# Redesigning a minibinder against a Cohaesibacter Hpt domain-containing protein

The target is an Hpt domain-containing protein from Cohaesibacter.

Target sequence: MAEADGDVIDLSHLDRQTMGDVSLQVEVLKLFAQQIQGKAEGLDAGRSDLRDFAHSIKGAARGIGALRVARAAEALEQCEGDAAALIEALKQEMRLAVVEVETILAARGAGV

Starting binder sequence: SAEERLAEQYRLAEELRQELLREFPLVREQVEAQIRRLVAEYILFGDQYESPAEFARDWVKTSGPREVLARDLANQ

The predicted pose of the binder on its target:
């Protein structure tokens, strides 16, 4: 198969959100990677604000075009039972998104 | 709509940029970086706000390092 089901980062979406401003795209990508890494470290079943936390992740993911992360975050946000598997699935998607962001930034000469 | 909200955020960002550059032309690069950060933060975190103006006002007040930098340069 050519690529995974859906891109990890939808670059066409990002391009539209930033009106083609490459410097803004770089800033959004850097900020996203920083924020998502921190949120992944804080993501656990014991949070009293888990639903709001998942909602926040979903919003940032939609903003950048990380639709796989957004879907996993929405599933966690809507979860009414044991969230452990959904938390792990979301963490995995977040890790993949950070790697893809770092790859895009490196390709543009704008590494961390 | 999301497109209308983003367009309004760009308009407000442009107004702030022009005001800052009129008052403090020596800080052009820093002003551009701060405006870029405002828009980037709105793209990622602005959906919880009722309006882009509300986000921008809150961002200016609560973005500590950026707020301090802007005030320091504004006082030169």
């Amino acid at each position: 198969m050519a690529e995974a089901d859906g891109d990890v980062i939808d670059l066409s979406h990002l391009d539209r959100q930033t009106m083609g401003d490459v410097s803004l795209q770089v800033e959004v990508l850097k900020l996203f990677a920083q924020q998502i890494q921190g949120k992944a470290e804080g993501l656990d079943a014991g949070r009293s604000d888990l639903r709001d936390f998942a909602h926040s992740i979903k919003g940032a993911a939609r903003g950048i075009g990380a639709l796989r992360v957004a879907r996993a975050a929405e599933a966690l946000e809507q979860c009414e039972g044991d969230a452990a598997a959904l938390i792990e699935a979301l963490k995995q998607e977040m890790r993949l998104a950070v790697v893809e962001v770092e790859t895009i930034l490196a390709a543009r000469g704008a590494g961390v | 709509s999301a497109e209308e909200r983003l367009a309004e955020q760009y308009r407000l960002a442009e107004e702030l940029r022009q005001e800052l550059l009129r008052e403090f032309p020596l800080v052009r690069e820093q002003v551009e970086a701060q405006i870029r950060r405002l828009v980037a933060e709105y793209i990622l975190f602005g959906d919880q706000y009722e309006s882009p103006a509300e986000f921008a006002r809150d961002w200016v007040k609560t973005s500590g390092p950026r707020e301090v930098l802007a005030r320091d340069l504004a006082n030169q």

Every structure and outcome here is a model's prediction, untested by experiment.

## Trial 1: L44→F

Binder L44 sits on helix 2 and has no assignable contacts, because the starting design cannot be placed reliably on the target. With L44→F, predicted binding worsens. The placement stays uncertain, but since both side chains are hydrophobic, the ring's bulk or shape may be the problem.

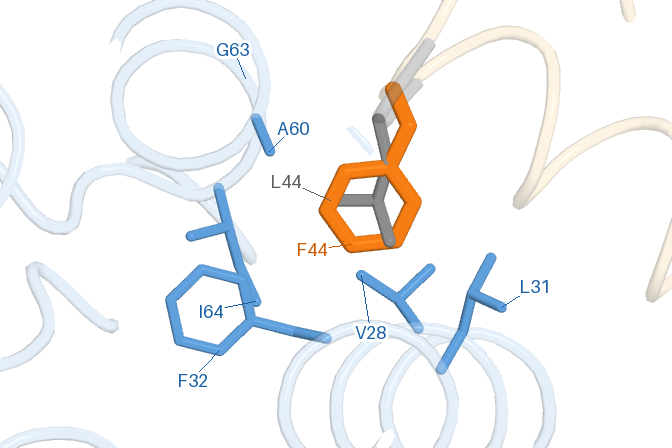
L44→F, with the old side chain in gray, the new one in orange, and target V28, L31, F32, A60, G63 and I64 in blue. Dashes in these pictures mark polar contacts in a single prediction; some don't hold up in repeat predictions, and the text doesn't count them.

## Trial 2: R36→N/E41→W/F45→V

These changes replace two charged residues and a phenylalanine on binder helix 2, none with known partners. Benchmarked against the running best, the variant ranks lower for predicted binding. No dependable interface appears, and the three effects cannot be separated.

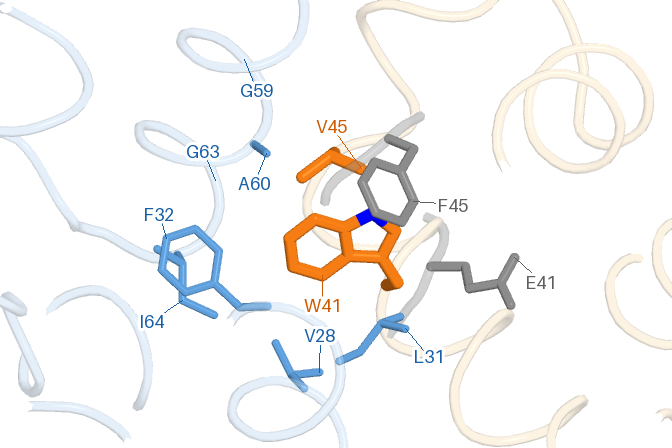
E41→W and F45→V, with target residues including V28, L31, F32 and A60.

## Trial 3: R36→L/R37→K/A40→H

On the same helix, whose contacts remain undefined, two arginines become leucine and lysine, and an alanine becomes histidine. The variant is modelled as a worse binder than the running best. Its position on the target is doubtful, so contacts offer no explanation.

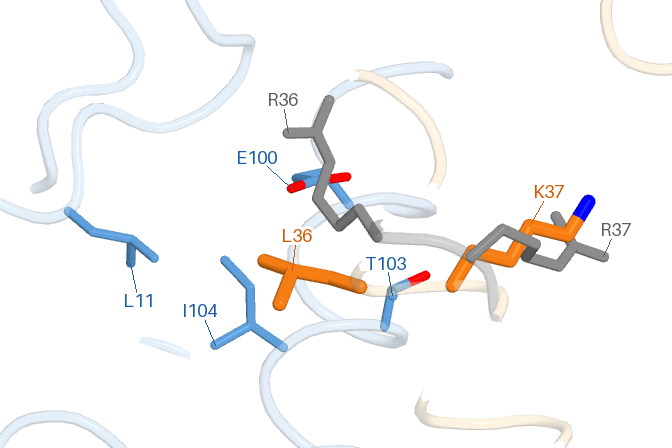
R37→K and R36→L, with the old binder overlaid on the new pose and target L11, E100, T103 and I104.

## Trial 4: L6→R/R37→Y/A40→E

Binder L6 on helix 1 changes along with R37 and A40 on helix 2, all without established partners. The prediction: a worse binder. The docking is still unsettled, and putting charges at two nonpolar positions is only one possible cause.

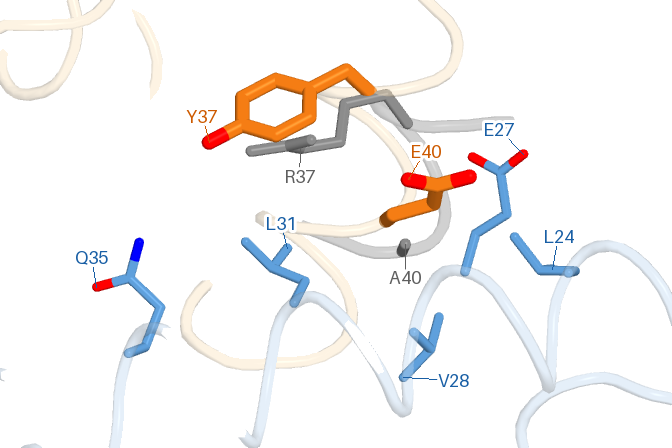
A40→E and R37→Y, with target L24, E27, V28, L31 and Q35.

## Trial 5: V39→G/L44→K/F45→L

Three hydrophobic residues of binder helix 2, their contacts unknown, are replaced together. The computed consequence is that binding worsens. No trustworthy contacts emerge, though glycine tends to destabilize helices and lysine puts charge on a greasy surface, so either could contribute.

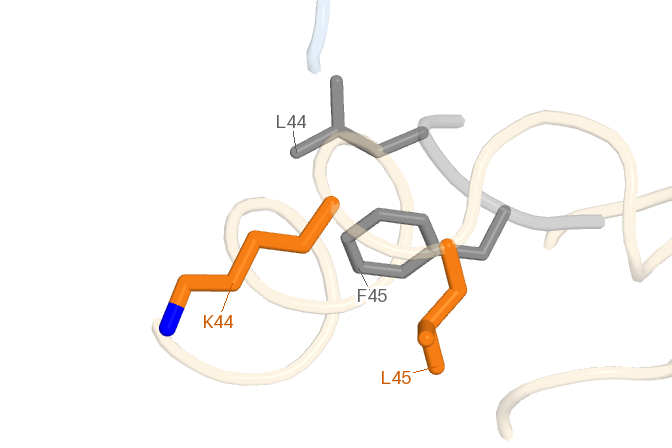
L44→K and F45→L, with the old binder overlaid on the new pose and no target residue near enough to draw.

## Trial 6: A40→L/E41→K/L44→N

This trial enlarges binder residue 40, reverses the charge at 41 and makes 44 polar, with no earlier contacts to go on. Against the running best, the variant ranks lower for predicted binding. It finds no convincing orientation, and no single change can be blamed.

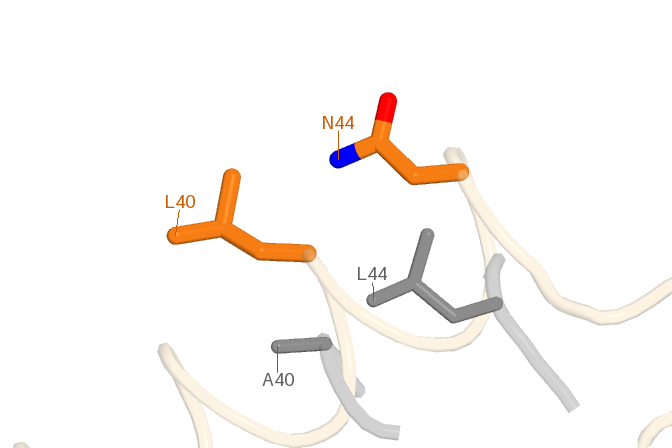
L44→N and A40→L, with the old binder superposed on the new pose and no target residue within drawing range.

## Trial 7: E41→V

Binder E41, with no defined partner, now changes alone to valine. The variant is expected to bind the target less well than the running best. The interface remains unresolved; valine's weaker preference for helices may play a part.

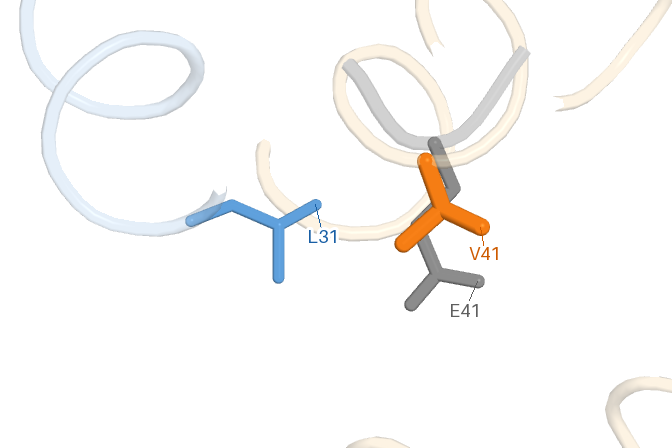
E41→V, with target L31.

## Trial 8: K61→R

Binder K61 lies on helix 3, its relation to the target unknown. For K61→R, the prediction: essentially no change in binding. The complex is no better defined, and keeping a long, positive side chain plausibly alters little. The starting design remains the running best.

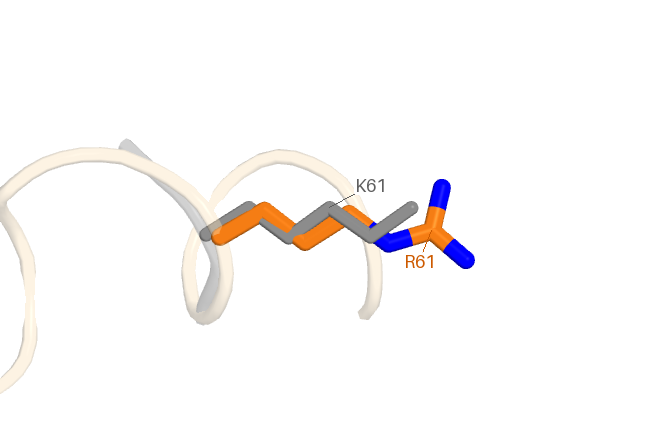
K61→R, with no target residue close enough to show.

## Trial 9: R36→E

This change reverses the charge of binder R36 on helix 2, which has no assigned contacts. In the model, binding worsens. The variant cannot be placed securely either, but the losses with asparagine, leucine and now glutamate hint that arginine's charge or reach is useful. Only this trial isolates the position.

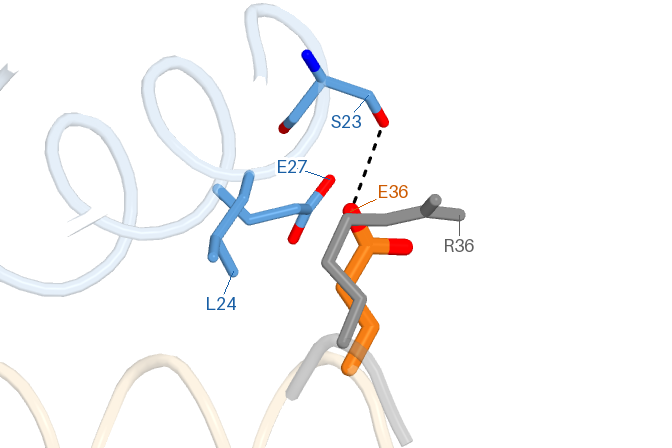
R36→E, with target S23, L24 and E27.

## Trial 10: R37→K/A40→E/L44→H

Binder position 37 stays positive while 40 and 44 become more polar; what the old residues touch is undetermined. Measured against the running best in the model, the variant ranks lower for binding. Its contacts are equally unclear, although a loss of nonpolar character on helix 2 could contribute.

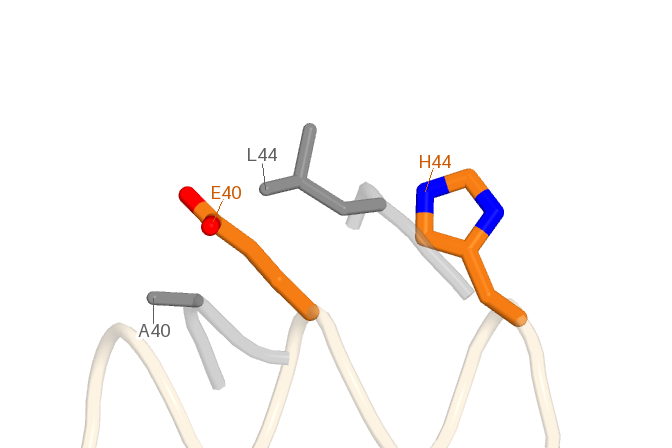
L44→H and A40→E, with the old binder laid over the new pose and no target residue near enough to appear.

## Trial 11: A40→Y

Binder A40, still without known partners, trades its methyl group for a large aromatic side chain. The variant is a worse predicted binder than the running best. It has no reliable placement, but every replacement at 40 is larger than alanine and belongs to a losing variant, which suggests limited room.

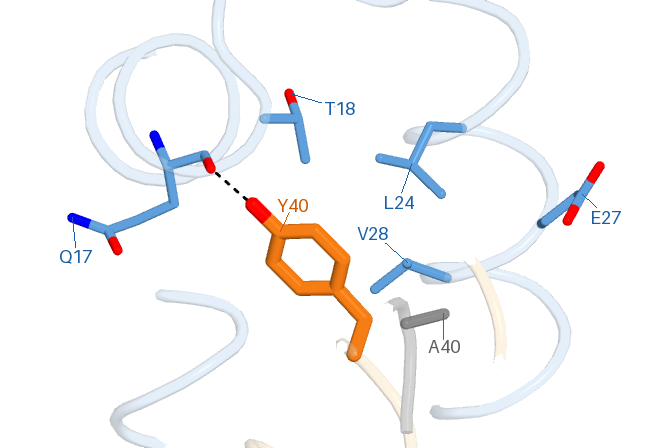
A40→Y, with target Q17, T18, L24, E27 and V28.

## Trial 12: E14→R/I43→M/Q48→E

Binder E14 is on helix 1 and I43 and Q48 are on helix 2, none with contacts that can be trusted. The prediction: a better binder. All three changes are carried forward in the new running best.

The binder now takes up a defined position. Its M43 rests against target T18 and V28, while R14 and E48 make no persistent contact with the target. Flexible, unbranched methionine may fit this surface better than isoleucine, but the charge changes could act indirectly, so the credit belongs to the set.

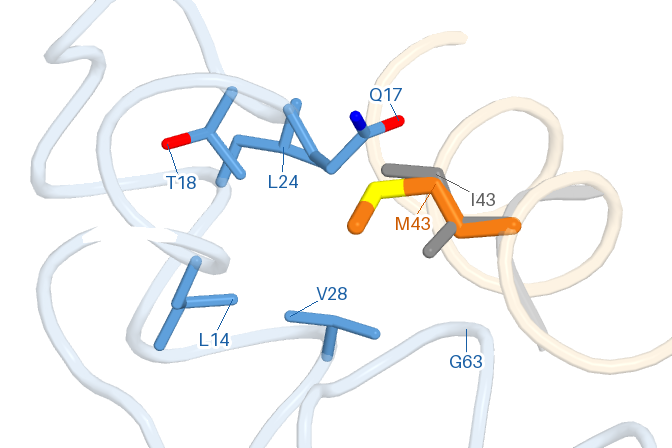
I43→M, with target L14, Q17, T18, L24, V28 and G63.

## Trial 13: R37→K/V39→Y/F45→Y

In the running best, binder R37 forms a salt bridge with target E27 and lies against it and L31. Binder V39 touches target L24, and binder F45 touches target Q35. With all three replaced, predicted binding worsens.

The defined placement is lost. Lysine may bridge less well than arginine, tyrosine may crowd position 39, or the added hydroxyl at 45 may be unwelcome; the trial cannot distinguish these.

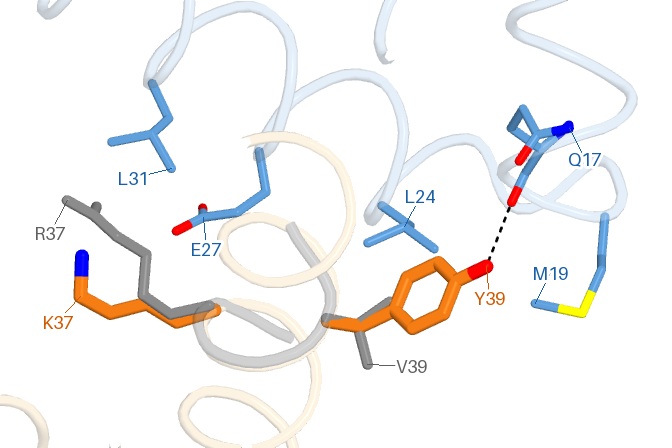
V39→Y and R37→K, with target Q17, M19, L24, E27 and L31.

## Trial 14: V39→I

Binder V39, which meets target L24 from helix 2, gains one carbon while staying branched and nonpolar. Benchmarked against the running best, the variant ranks far higher for predicted binding and takes its place.

I39 still touches target L24, and the contacts that differ are elsewhere. On binder helix 1, L6 now meets target Q17, while Y10 hydrogen-bonds to the Q17 backbone and leans on target M19. Binder R71 loses its salt bridge with target E27. The slightly larger side chain probably fills the space beside L24 better and lets helix 1 settle onto the target, outweighing the lost bridge.

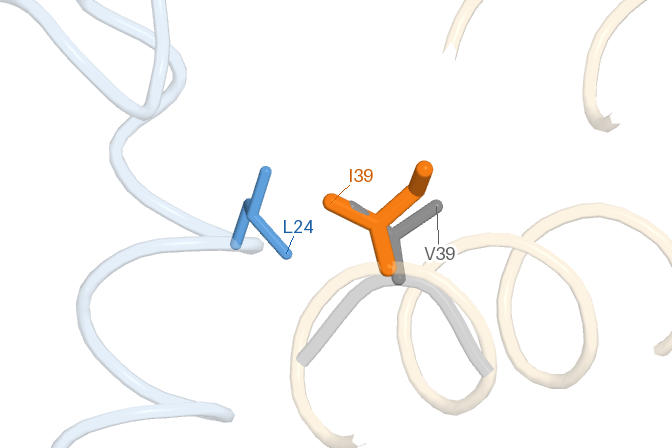
V39→I, with target L24.

## Trial 15: T62→V

Binder T62, on helix 3, makes no lasting contact with the target, and valine swaps its hydroxyl for a methyl. The variant is modelled as a far worse binder than the running best. It no longer docks in a dependable way. Target contacts do not explain this; perhaps the hydroxyl supports the binder's own fold.

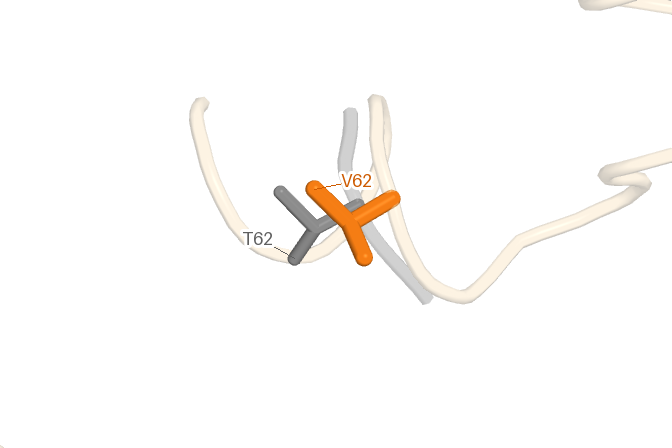
T62→V, with no target residue within drawing distance.

## Trial 16: L38→F

Binder L38 is on helix 2, between interface residues, but does not consistently touch the target. For L38→F, the prediction: about the same binding. The phenylalanine does not engage the target either, which may be why its bulk is tolerated. The change is not kept.

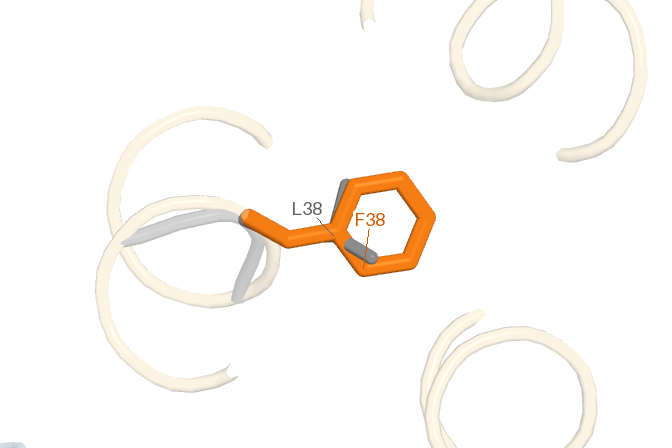
L38→F, with no target residue near enough to be drawn.

## Trial 17: L6→I/E41→D/F45→K

Binder L6, E41 and F45 lie against target Q17, L31 and Q35, respectively. When they change together, computed binding worsens sharply, and the running best stands.

The binder loses its clear seat on the target. Isoleucine moves the branch point, aspartate shortens the reach, and lysine replaces a flat ring with a charged chain. Each could disturb a packing contact, but their shares are unknown.

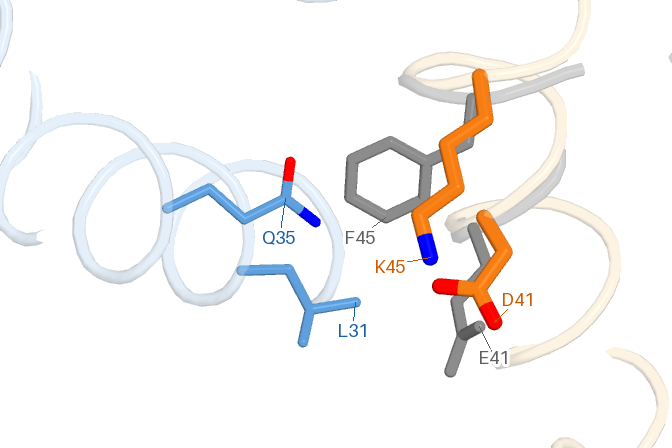
F45→K and E41→D, with target L31 and Q35.

## The overall best: E14→R/V39→I/I43→M/Q48→E

The best design comes from trial 14. It ranks far above the start for predicted binding, and its interface is modelled with confidence.

Final binder sequence: SAEERLAEQYRLARELRQELLREFPLVREQVEAQIRRLIAEYMLFGDEYESPAEFARDWVKTSGPREVLARDLANQ

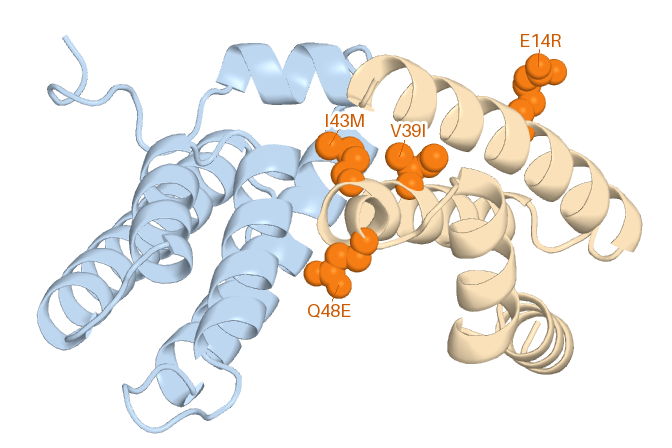
The whole final complex, with the target in pale blue, the binder in pale orange and the side chains that differ from the start as orange spheres.

## What this target wants from a binder

The predictions favor a binder that lays helix 2 across a largely hydrophobic, helical surface of the target. At the centre, binder I39 meets target L24, M43 meets T18 and V28, and L44 nestles among V28, L31, F32 and A60. Medium-sized nonpolar side chains appear to suit these sites, with the clearest evidence for isoleucine at 39. Binder A40 sits against target E27 and V28 and seems best left small.

Around this centre, the models favor keeping binder R36 against target S23 and L24, and binder R37 paired with the negative charge of target E27. Binder E41 reaches target L31, presumably with the nonpolar stem of its side chain, and F45 offers an aromatic surface to target Q35. The case for R37 and F45 is less direct, since neither is changed alone. From helix 1, binder L6 touches target Q17, while Y10 combines packing against target M19 and L24 with a hydrogen bond to the Q17 backbone, a double role that suits tyrosine.

The predictions disfavor bulk at binder position 40, phenylalanine at 44, glutamate at 36 and valine at 41. Polar residues at 44 and glycine or tyrosine at 39 also fare poorly, though only in combination with other changes. They also favor keeping binder T62, where even a similarly sized valine causes a large predicted loss, although the threonine has no regular partner on the target.